# Fitting a helical minibinder to a DUF669 domain-containing protein

How can one small protein cover oily side chains without stranding the polar groups beside them? This site on a DUF669 domain-containing protein posed that problem, combining a partly hydrophobic helix with strands and loops bearing hydroxyls, amides and carboxylates. All structures here were computed models of the complex, and all outcomes were predictions from them, not measurements.

Target sequence: MTDFNDIFNQAANATNEDVVSEGGFNPLEEGIYNLTITDVRFDPFKNGQSFAVDYATQNGEQASETFSIETRDKNGAQVKMSRLQNNVNRLTALIVSVQMAGILSADDFRKGDEHVAEVLLALVDLTFWSKVTQRDYEDAKGNKHVNNNFTHSKEEITE

Starting binder sequence: SLEAIRAKLAQLRGILEAAEAIYREIQEHMDRLLEELEERGAGVEELLELIREQREWMAEQYGAVRMQQVLQVIGAVRKRIAQLEARAAELEAQ

The predicted pose of the binder on its target:
């Protein structure tokens, strides 16, 4: 019987001895993926009031989506309704794609992003289908970037 | 040397095959459990218990492991294979 710790140690040894340092931004290429939720993170330093859901593809490629369900920003101003609706819609689509509709109550939403992220840790290891597209954007400094957009599905996406 | 690279590639491909087999088995077991519960119309509490059962099953089959760790292995090994394949191609072109 193969213990996964043995496989992990073999891989770590085989890659670390020969590893050349690779930094990198890695938006997924456009396509259809079988994604696994690998983490749910709340990081107030990175985006202020948001949380991230991390994914891995069937080939171990990494991706992430950010969400916020806060109705007010860090300065107390009301978040634009269209932004809030978009975040809630995307989060709902994810939850439905892993068949966990109802995991969040109205009370959970009222408690904010950190609490919601903690509840959603229960989704780690769940697998679903997603169609990934790319969207270009330009940051405030004029640098061009590529982000992934996700369309999640419970059922396998064929085209 | 080219022979050393090819030996390392064989080692890495064996590790990849093993990790991918574990990934598939874990995914298939979870999918079957979810399908069974969906047919019965189980609620969120039953689904949360199922996730705990899946994690216990994984621990029994493969030791204390999470799917994230399996996919980390797959990703790291695939990256290293790609690096070595590129290195071998360079040496063969000389």
């Amino acid at each position: 019987m193969t213990d996964f710790n043995d496989i992990f140690n073999q891989a770590a040894n085989a890659t670390n001895e020969d590893v050349v340092s690779e930094g990198g931004f890695n938006p997924l290429e456009e396509g259809i993926y079988n994604l696994t939720i690998t983490d749910v993170r709340f990081d107030p330093f990175k985006n202020g009031q948001s949380f991230a859901v991390d994914y891995a593809t069937q080939n171990g490629e990494q991706a992430s989506e950010t969400f916020s369900i806060e109705t007010r920003d860090k300065n107390g101003a009301q978040v634009k309704m269209s932004r809030l609706q978009n975040n809630v819609n995307r989060l709902t689509a994810l939850i439905v794609s892993v068949q966990m509709a109802g995991i969040l109550s109205a009370d959970d939403f009222r408690k904010g992003d950190e609490h919601v992220a903690e509840v959603l840790l229960a989704l780690v290891d769940l697998t679903f289908w997603s169609k990934v597209t790319q969207r270009d954007y330009e940051d405030a400094k004029g640098n061009k970037h590529v982000n992934n957009n996700f369309t999640h599905s419970k059922e396998e996406i064929t085209e | 040397s080219l022979e050393a690279i090819r030996a390392k590639l064989a080692q890495l491909r064996g590790i990849l095959e093993a990790a991918e087999a574990i990934y598939r088995e874990i995914q298939e077991h979870m999918d079957r459990l979810l399908e069974e519960l969906e047919e019965r119309g189980a609620g969120v509490e039953e689904l949360l218990e199922l996730i705990r059962e899946q994690r216990e099953w994984m621990a029994e089959q493969y030791g204390a492991v999470r799917m994230q760790q399996v996919l980390q292995v797959i990703g790291a090994v695939r990256k290293r294979i790609a690096q070595l394949e590129a290195r071998a191609a360079e040496l063969e072109a000389q």

The 94-residue binder had three helices. Helices 1 and 3 met both the target's N-terminal helix and its strands, while helix 2 reached target M100 and the stretch from V124 to L126. Each variant was built on and compared with the template, the best design so far, and its edits were carried forward only if it became the new template. All edits were to the binder.

## The strands and the N-terminal helix

The first variant was L34M + M67L. Binder L34 had only grazed target Q99, while M67, on helix 3, rested against target T36. The pair was predicted to be tolerated, with no clear gain, and the template stayed as it was. Binder M34 remained marginal, and L67 touched target T36 and D125, suggesting that another hydrophobic side chain of similar size could stand in for methionine.

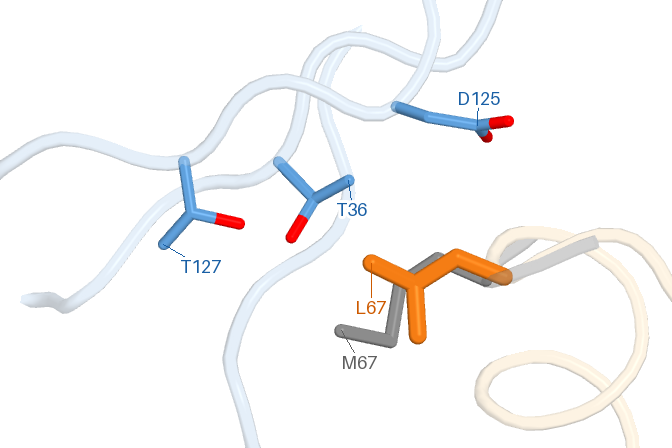
Binder edit M67L beside target T36, D125 and T127, with the old side chain gray, the new one orange and target residues blue. In every panel, a dashed line is a polar contact in that particular model; some don't hold up in repeat predictions, and the text doesn't count them.

In Q27Y + V73Q, the original glutamine had hydrogen-bonded to target N34, and the valine had nestled among target F4, F8 and A11. This variant was predicted to bind far more weakly. Its placement on the target was too uncertain for contacts to be read. Burying a polar amide among nonpolar groups was a plausible cost, although the bulky tyrosine could also have contributed.

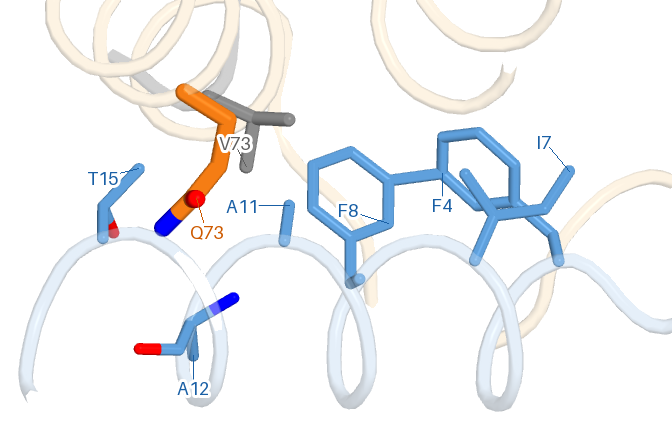
Binder edit V73Q with target F4, I7, F8, A11, A12 and T15.

M30R + Q83E altered a methionine that brushed target L126 and a glutamine with no lasting partner. The modelled interface deteriorated. Binder R30 lay against target L126 and hydrogen-bonded to the V124 backbone, but binder E83 sat close to target E17. Repulsion between the carboxylates may have outweighed the new bond. Binder V44 and M67 also lost touch with target I103 and T36, respectively.

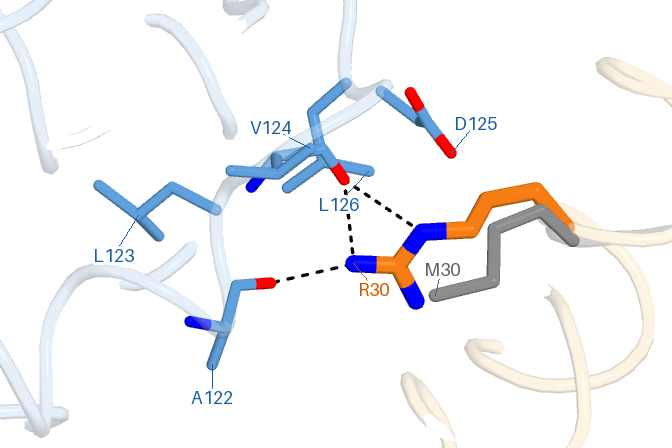
Binder edit M30R near target V124, D125 and L126, with the old binder laid onto the new pose.

Q68K + V73L changed two helix 3 residues: the glutamine against target T38 and the valine against target F4, F8 and A11. Predicted affinity increased, and this variant became the template. Binder K68 still touched target T38, while L73 kept the valine's partners and added target I7 and V19, although binder V77 lost target A11. Leucine's extra carbon probably filled the hydrophobic patch better, but its contribution could not be separated from the lysine's.

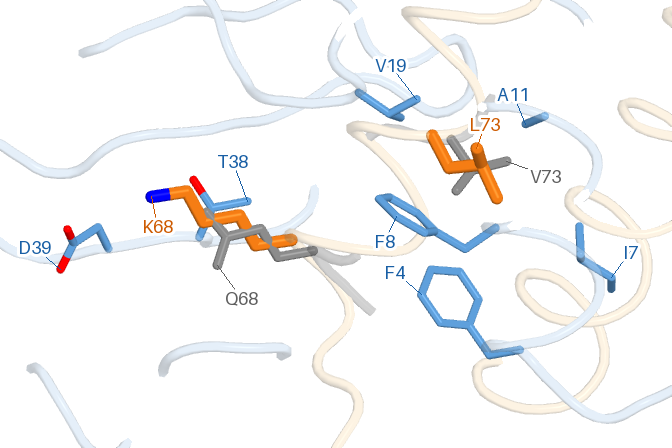
Binder edits V73L + Q68K with target F4, I7, F8, A11, V19, T38 and D39.

K68T + L73F revisited those positions, replacing the lysine on target T38 and the leucine in the hydrophobic patch. The pair was predicted to diminish binding. Binder T68 kept target T38 and gained a hydrogen bond to D125, but binder F73 did not reach target V19. Among other shifts, binder L12, I22 and M67 parted from target A14, I7 and T36, respectively. The rigid ring may have fitted less well than leucine and displaced its neighbours.

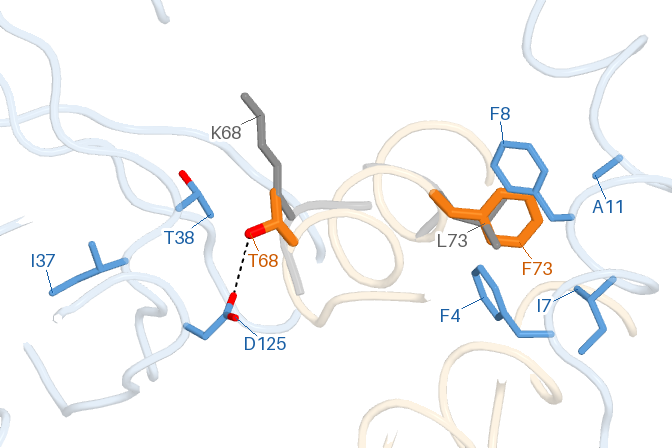
Binder edits L73F + K68T with target F4, I7, F8, A11, T38 and D125.

## The polar groups at target D125 and N34

L48P + R55Y fell in helix 2, where the leucine had touched target M100 and the arginine had formed a salt bridge with target D125 and a hydrogen bond to the V124 backbone. The edits were predicted to be severely damaging. Binder P48 had no stable contact, and Y55 offered only a hydrogen bond to target D125. The salt bridge from binder E38 to target K154 also vanished. Proline probably distorted the helix, while neutral tyrosine could not replace arginine's charge.

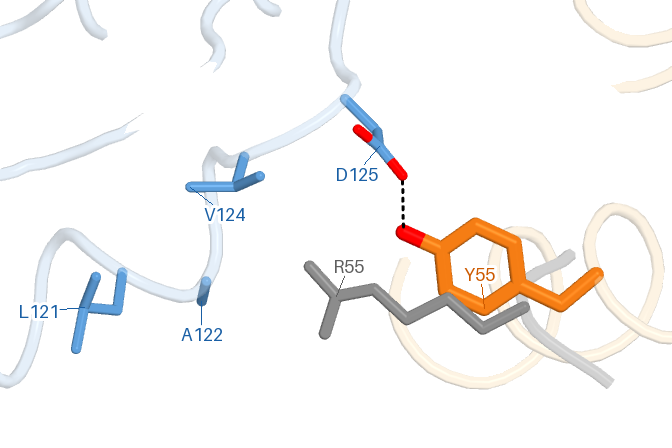
Binder edit R55Y beside target L121, A122, V124 and D125.

Q27K + K68Q replaced the glutamine bonded to target N34 and restored the starting residue against target T38. Predicted affinity decreased. Binder K27 touched target N34 without a hydrogen bond, Q68 stayed on target T38, and binder M67 slipped away from target T36 and D125. Either the missing bond or the loss of lysine at position 68 could have been responsible.

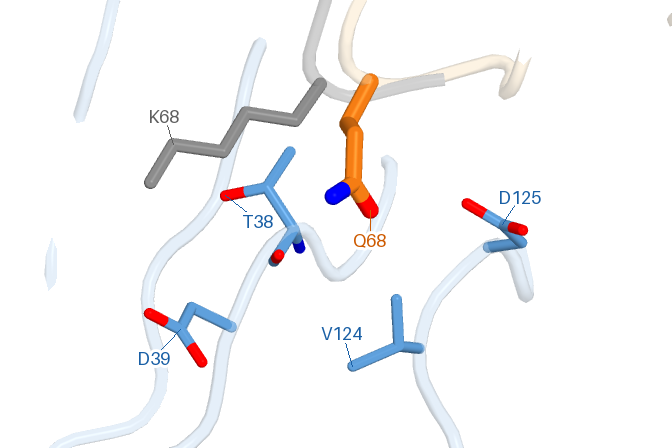
Binder edit K68Q with target T38, D39, V124 and D125.

## Along binder helix 1

L12T + I22P changed residues facing the target's N-terminal helix, where the leucine had met A14 and the isoleucine F4 and I7. The variant was predicted to bind more weakly. Binder T12 had no persistent partner, P22 retained only target F4, and binder Q69 lost its own contact with that ring. Shorter side chains likely covered less nonpolar surface, and proline, lacking a backbone NH, may have disturbed the helix.

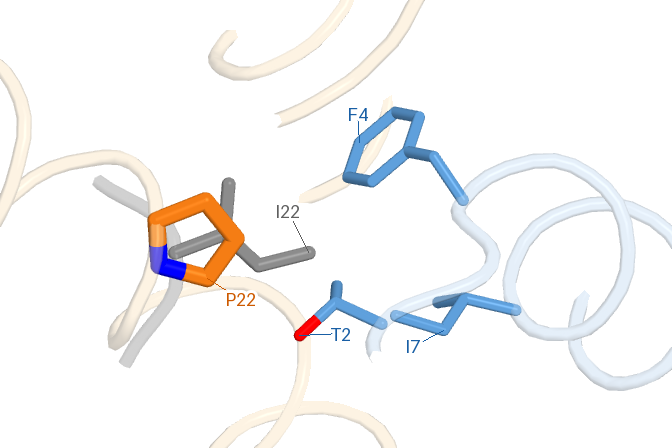
Binder edit I22P beside target T2, F4 and I7.

Q27N + K79Y shortened the amide bonded to target N34 and replaced a lysine that had no regular target contact. Predicted affinity was essentially unchanged, so neither edit was kept. Binder N27 only skimmed target N34 and T127, while Y79 settled against target E22. Either the original hydrogen bond was worth little, or the tyrosine made up for it.

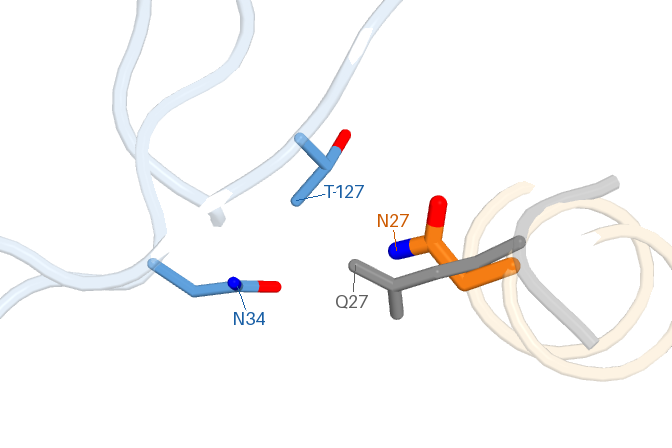
Binder edit Q27N with target N34 and T127.

Q27K + E38I exchanged the glutamine bonded to target N34 and the glutamate paired with target K154. The variant was predicted to bind more tightly and became the template. Binder K27 lay across target N34 and T127, and I38 rested on target Q99. Nonpolar packing may have been worth more than a salt bridge competing with water. Q27K had earlier accompanied a predicted loss, which pointed toward E38I, but its different companion edit left the credit uncertain.

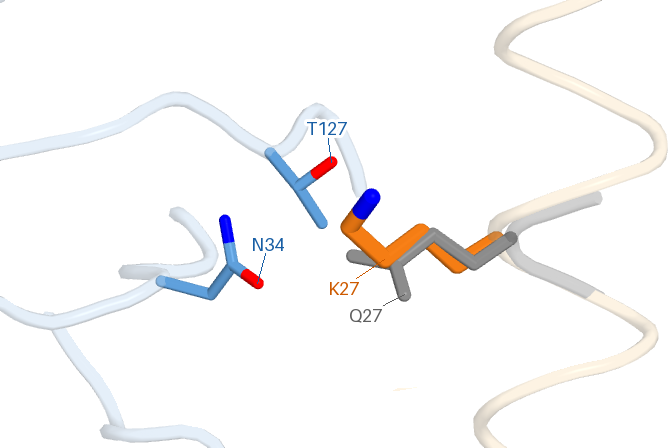
Binder edit Q27K with target N34 and T127.

## The strand face around target T36

In M67N + Q72I, the methionine had covered target T36 and D125 and bonded to the latter through its backbone, whereas the glutamine had scarcely reached target V20. The modelled interface deteriorated sharply. Binder N67 still touched target D125 but lost T36 and the backbone bond, and binder I72 stayed peripheral. Elsewhere, binder Y23 gained a hydrogen bond to target T36 as R78 lost one to target N59. Since leucine had been tolerated at position 67, asparagine's polarity was the likelier problem.

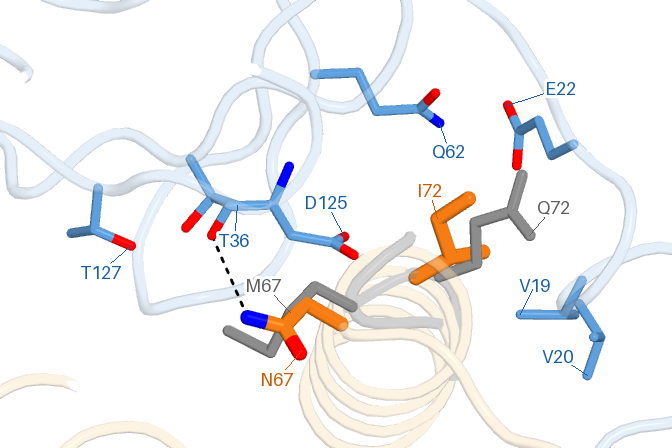
Binder edits M67N + Q72I with target V20, T36, Q62, D125 and nearby residues.

M67K + L71K replaced that same methionine and the leucine lying over target T36, A56 and Q58. Predicted affinity decreased steeply, and no reliable arrangement of the complex emerged. Any explanation was therefore tentative, but pressing two charged amines against this largely uncharged face would probably have stripped them of water with little compensation.

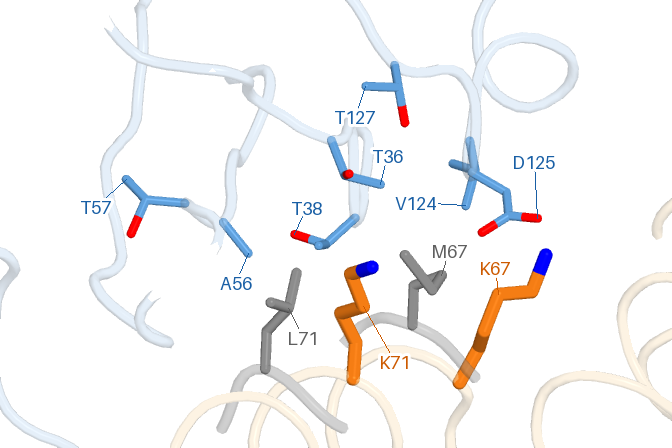
Binder edits L71K + M67K with target T36, T38, A56, D125 and nearby residues.

## The target helix and the loops at Q58 and Q99

K8Y + Y23T changed a lysine resting on target A14 and a tyrosine resting on target Q58. The pair was predicted to be damaging. Binder Y8 made only glancing contact with target A14, and T23 made none consistently. Threonine was probably too short to span the gap, while the stiff ring at position 8 may have followed the surface less well than flexible lysine.

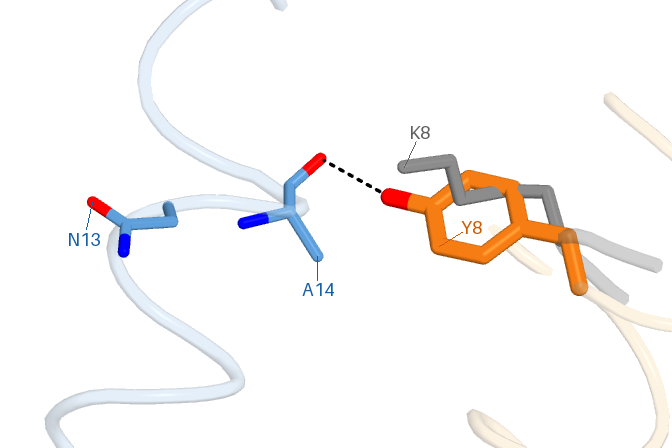
Binder edit K8Y beside target N13 and A14.

In A18Q + I38K, the alanine had touched target I7 and the isoleucine target Q99. The variant was predicted to bind more weakly. Binder Q18 remained on target I7, but K38 hardly met target Q99, and binder V44 lost target I103. This fitted a preference for nonpolar packing at position 38, although a polar amide beside target I7 may also have been costly.

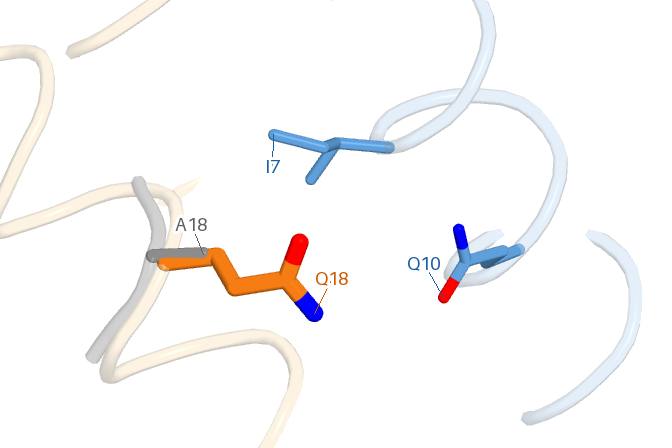
Binder edit A18Q with target I7 and Q10.

L47Y + V70M enlarged the leucine against target M100 and the valine against target F4. The edits were predicted to diminish binding greatly. Yet both contacts survived, and binder Y47 added packing and a hydrogen bond with target Q99. The contacts did not explain the result; crowding by the larger side chains was one possibility.

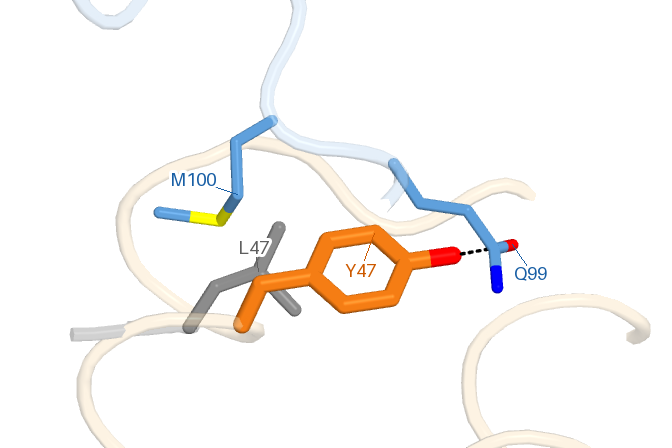
Binder edit L47Y beside target Q99 and M100.

E20Q + R78N neutralized a glutamate with no settled target partner and an arginine that both touched and hydrogen-bonded to target N59. The pair was predicted to be tolerated without advantage, and the template was retained. Binder Q20 stayed out of contact, while N78 bonded to the backbone of target N59. Binder L73 gained target A11, and K8 lost target A14. A neutral hydrogen-bonding group apparently sufficed at position 78.

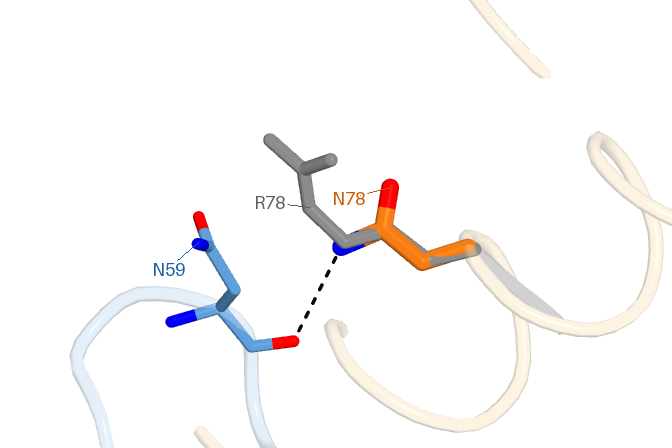
Binder edit R78N with target N59.

## The whole interface

The best design carried Q27K + E38I + Q68K + V73L. It was predicted to bind far more tightly than the starting binder, and its interface was modelled with confidence.

Final binder sequence: SLEAIRAKLAQLRGILEAAEAIYREIKEHMDRLLEELIERGAGVEELLELIREQREWMAEQYGAVRMKQVLQLIGAVRKRIAQLEARAAELEAQ

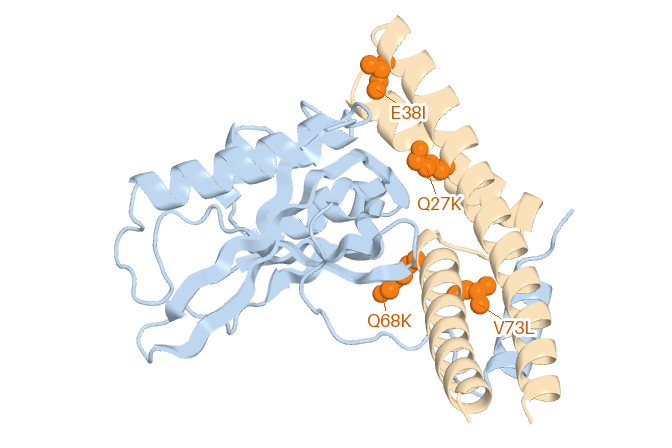
The final complex, with the target pale blue, the binder pale orange and side chains that differ from the start as orange spheres.

The predictions favored medium-sized hydrophobic side chains at the heart of the interface. Binder L73 covered target F4, I7, F8 and V19, supported along the target helix by binder L12, A18, I22 and V70. The face around target T36 suited methionine or leucine at binder position 67 and leucine at 71. Binder I38, V44, L47 and L48 lined the target loop from Q99 to I103.

Among polar residues, the predictions favored keeping binder R55 against target V124 and D125, and binder Y23 against target Q58. Lysines at binder positions 27 and 68 belonged to the advantageous pairs, while position 78 accepted arginine or asparagine. Because edits came in pairs, each preference remained an inference.

The predictions argued against prolines within the helices, polar replacements at binder positions 67, 71 and 73, and a negative charge near target E17. They also cautioned against extra bulk, whether phenylalanine at binder position 73 or larger residues at 47 and 70 together, even when the variant gained a hydrogen bond.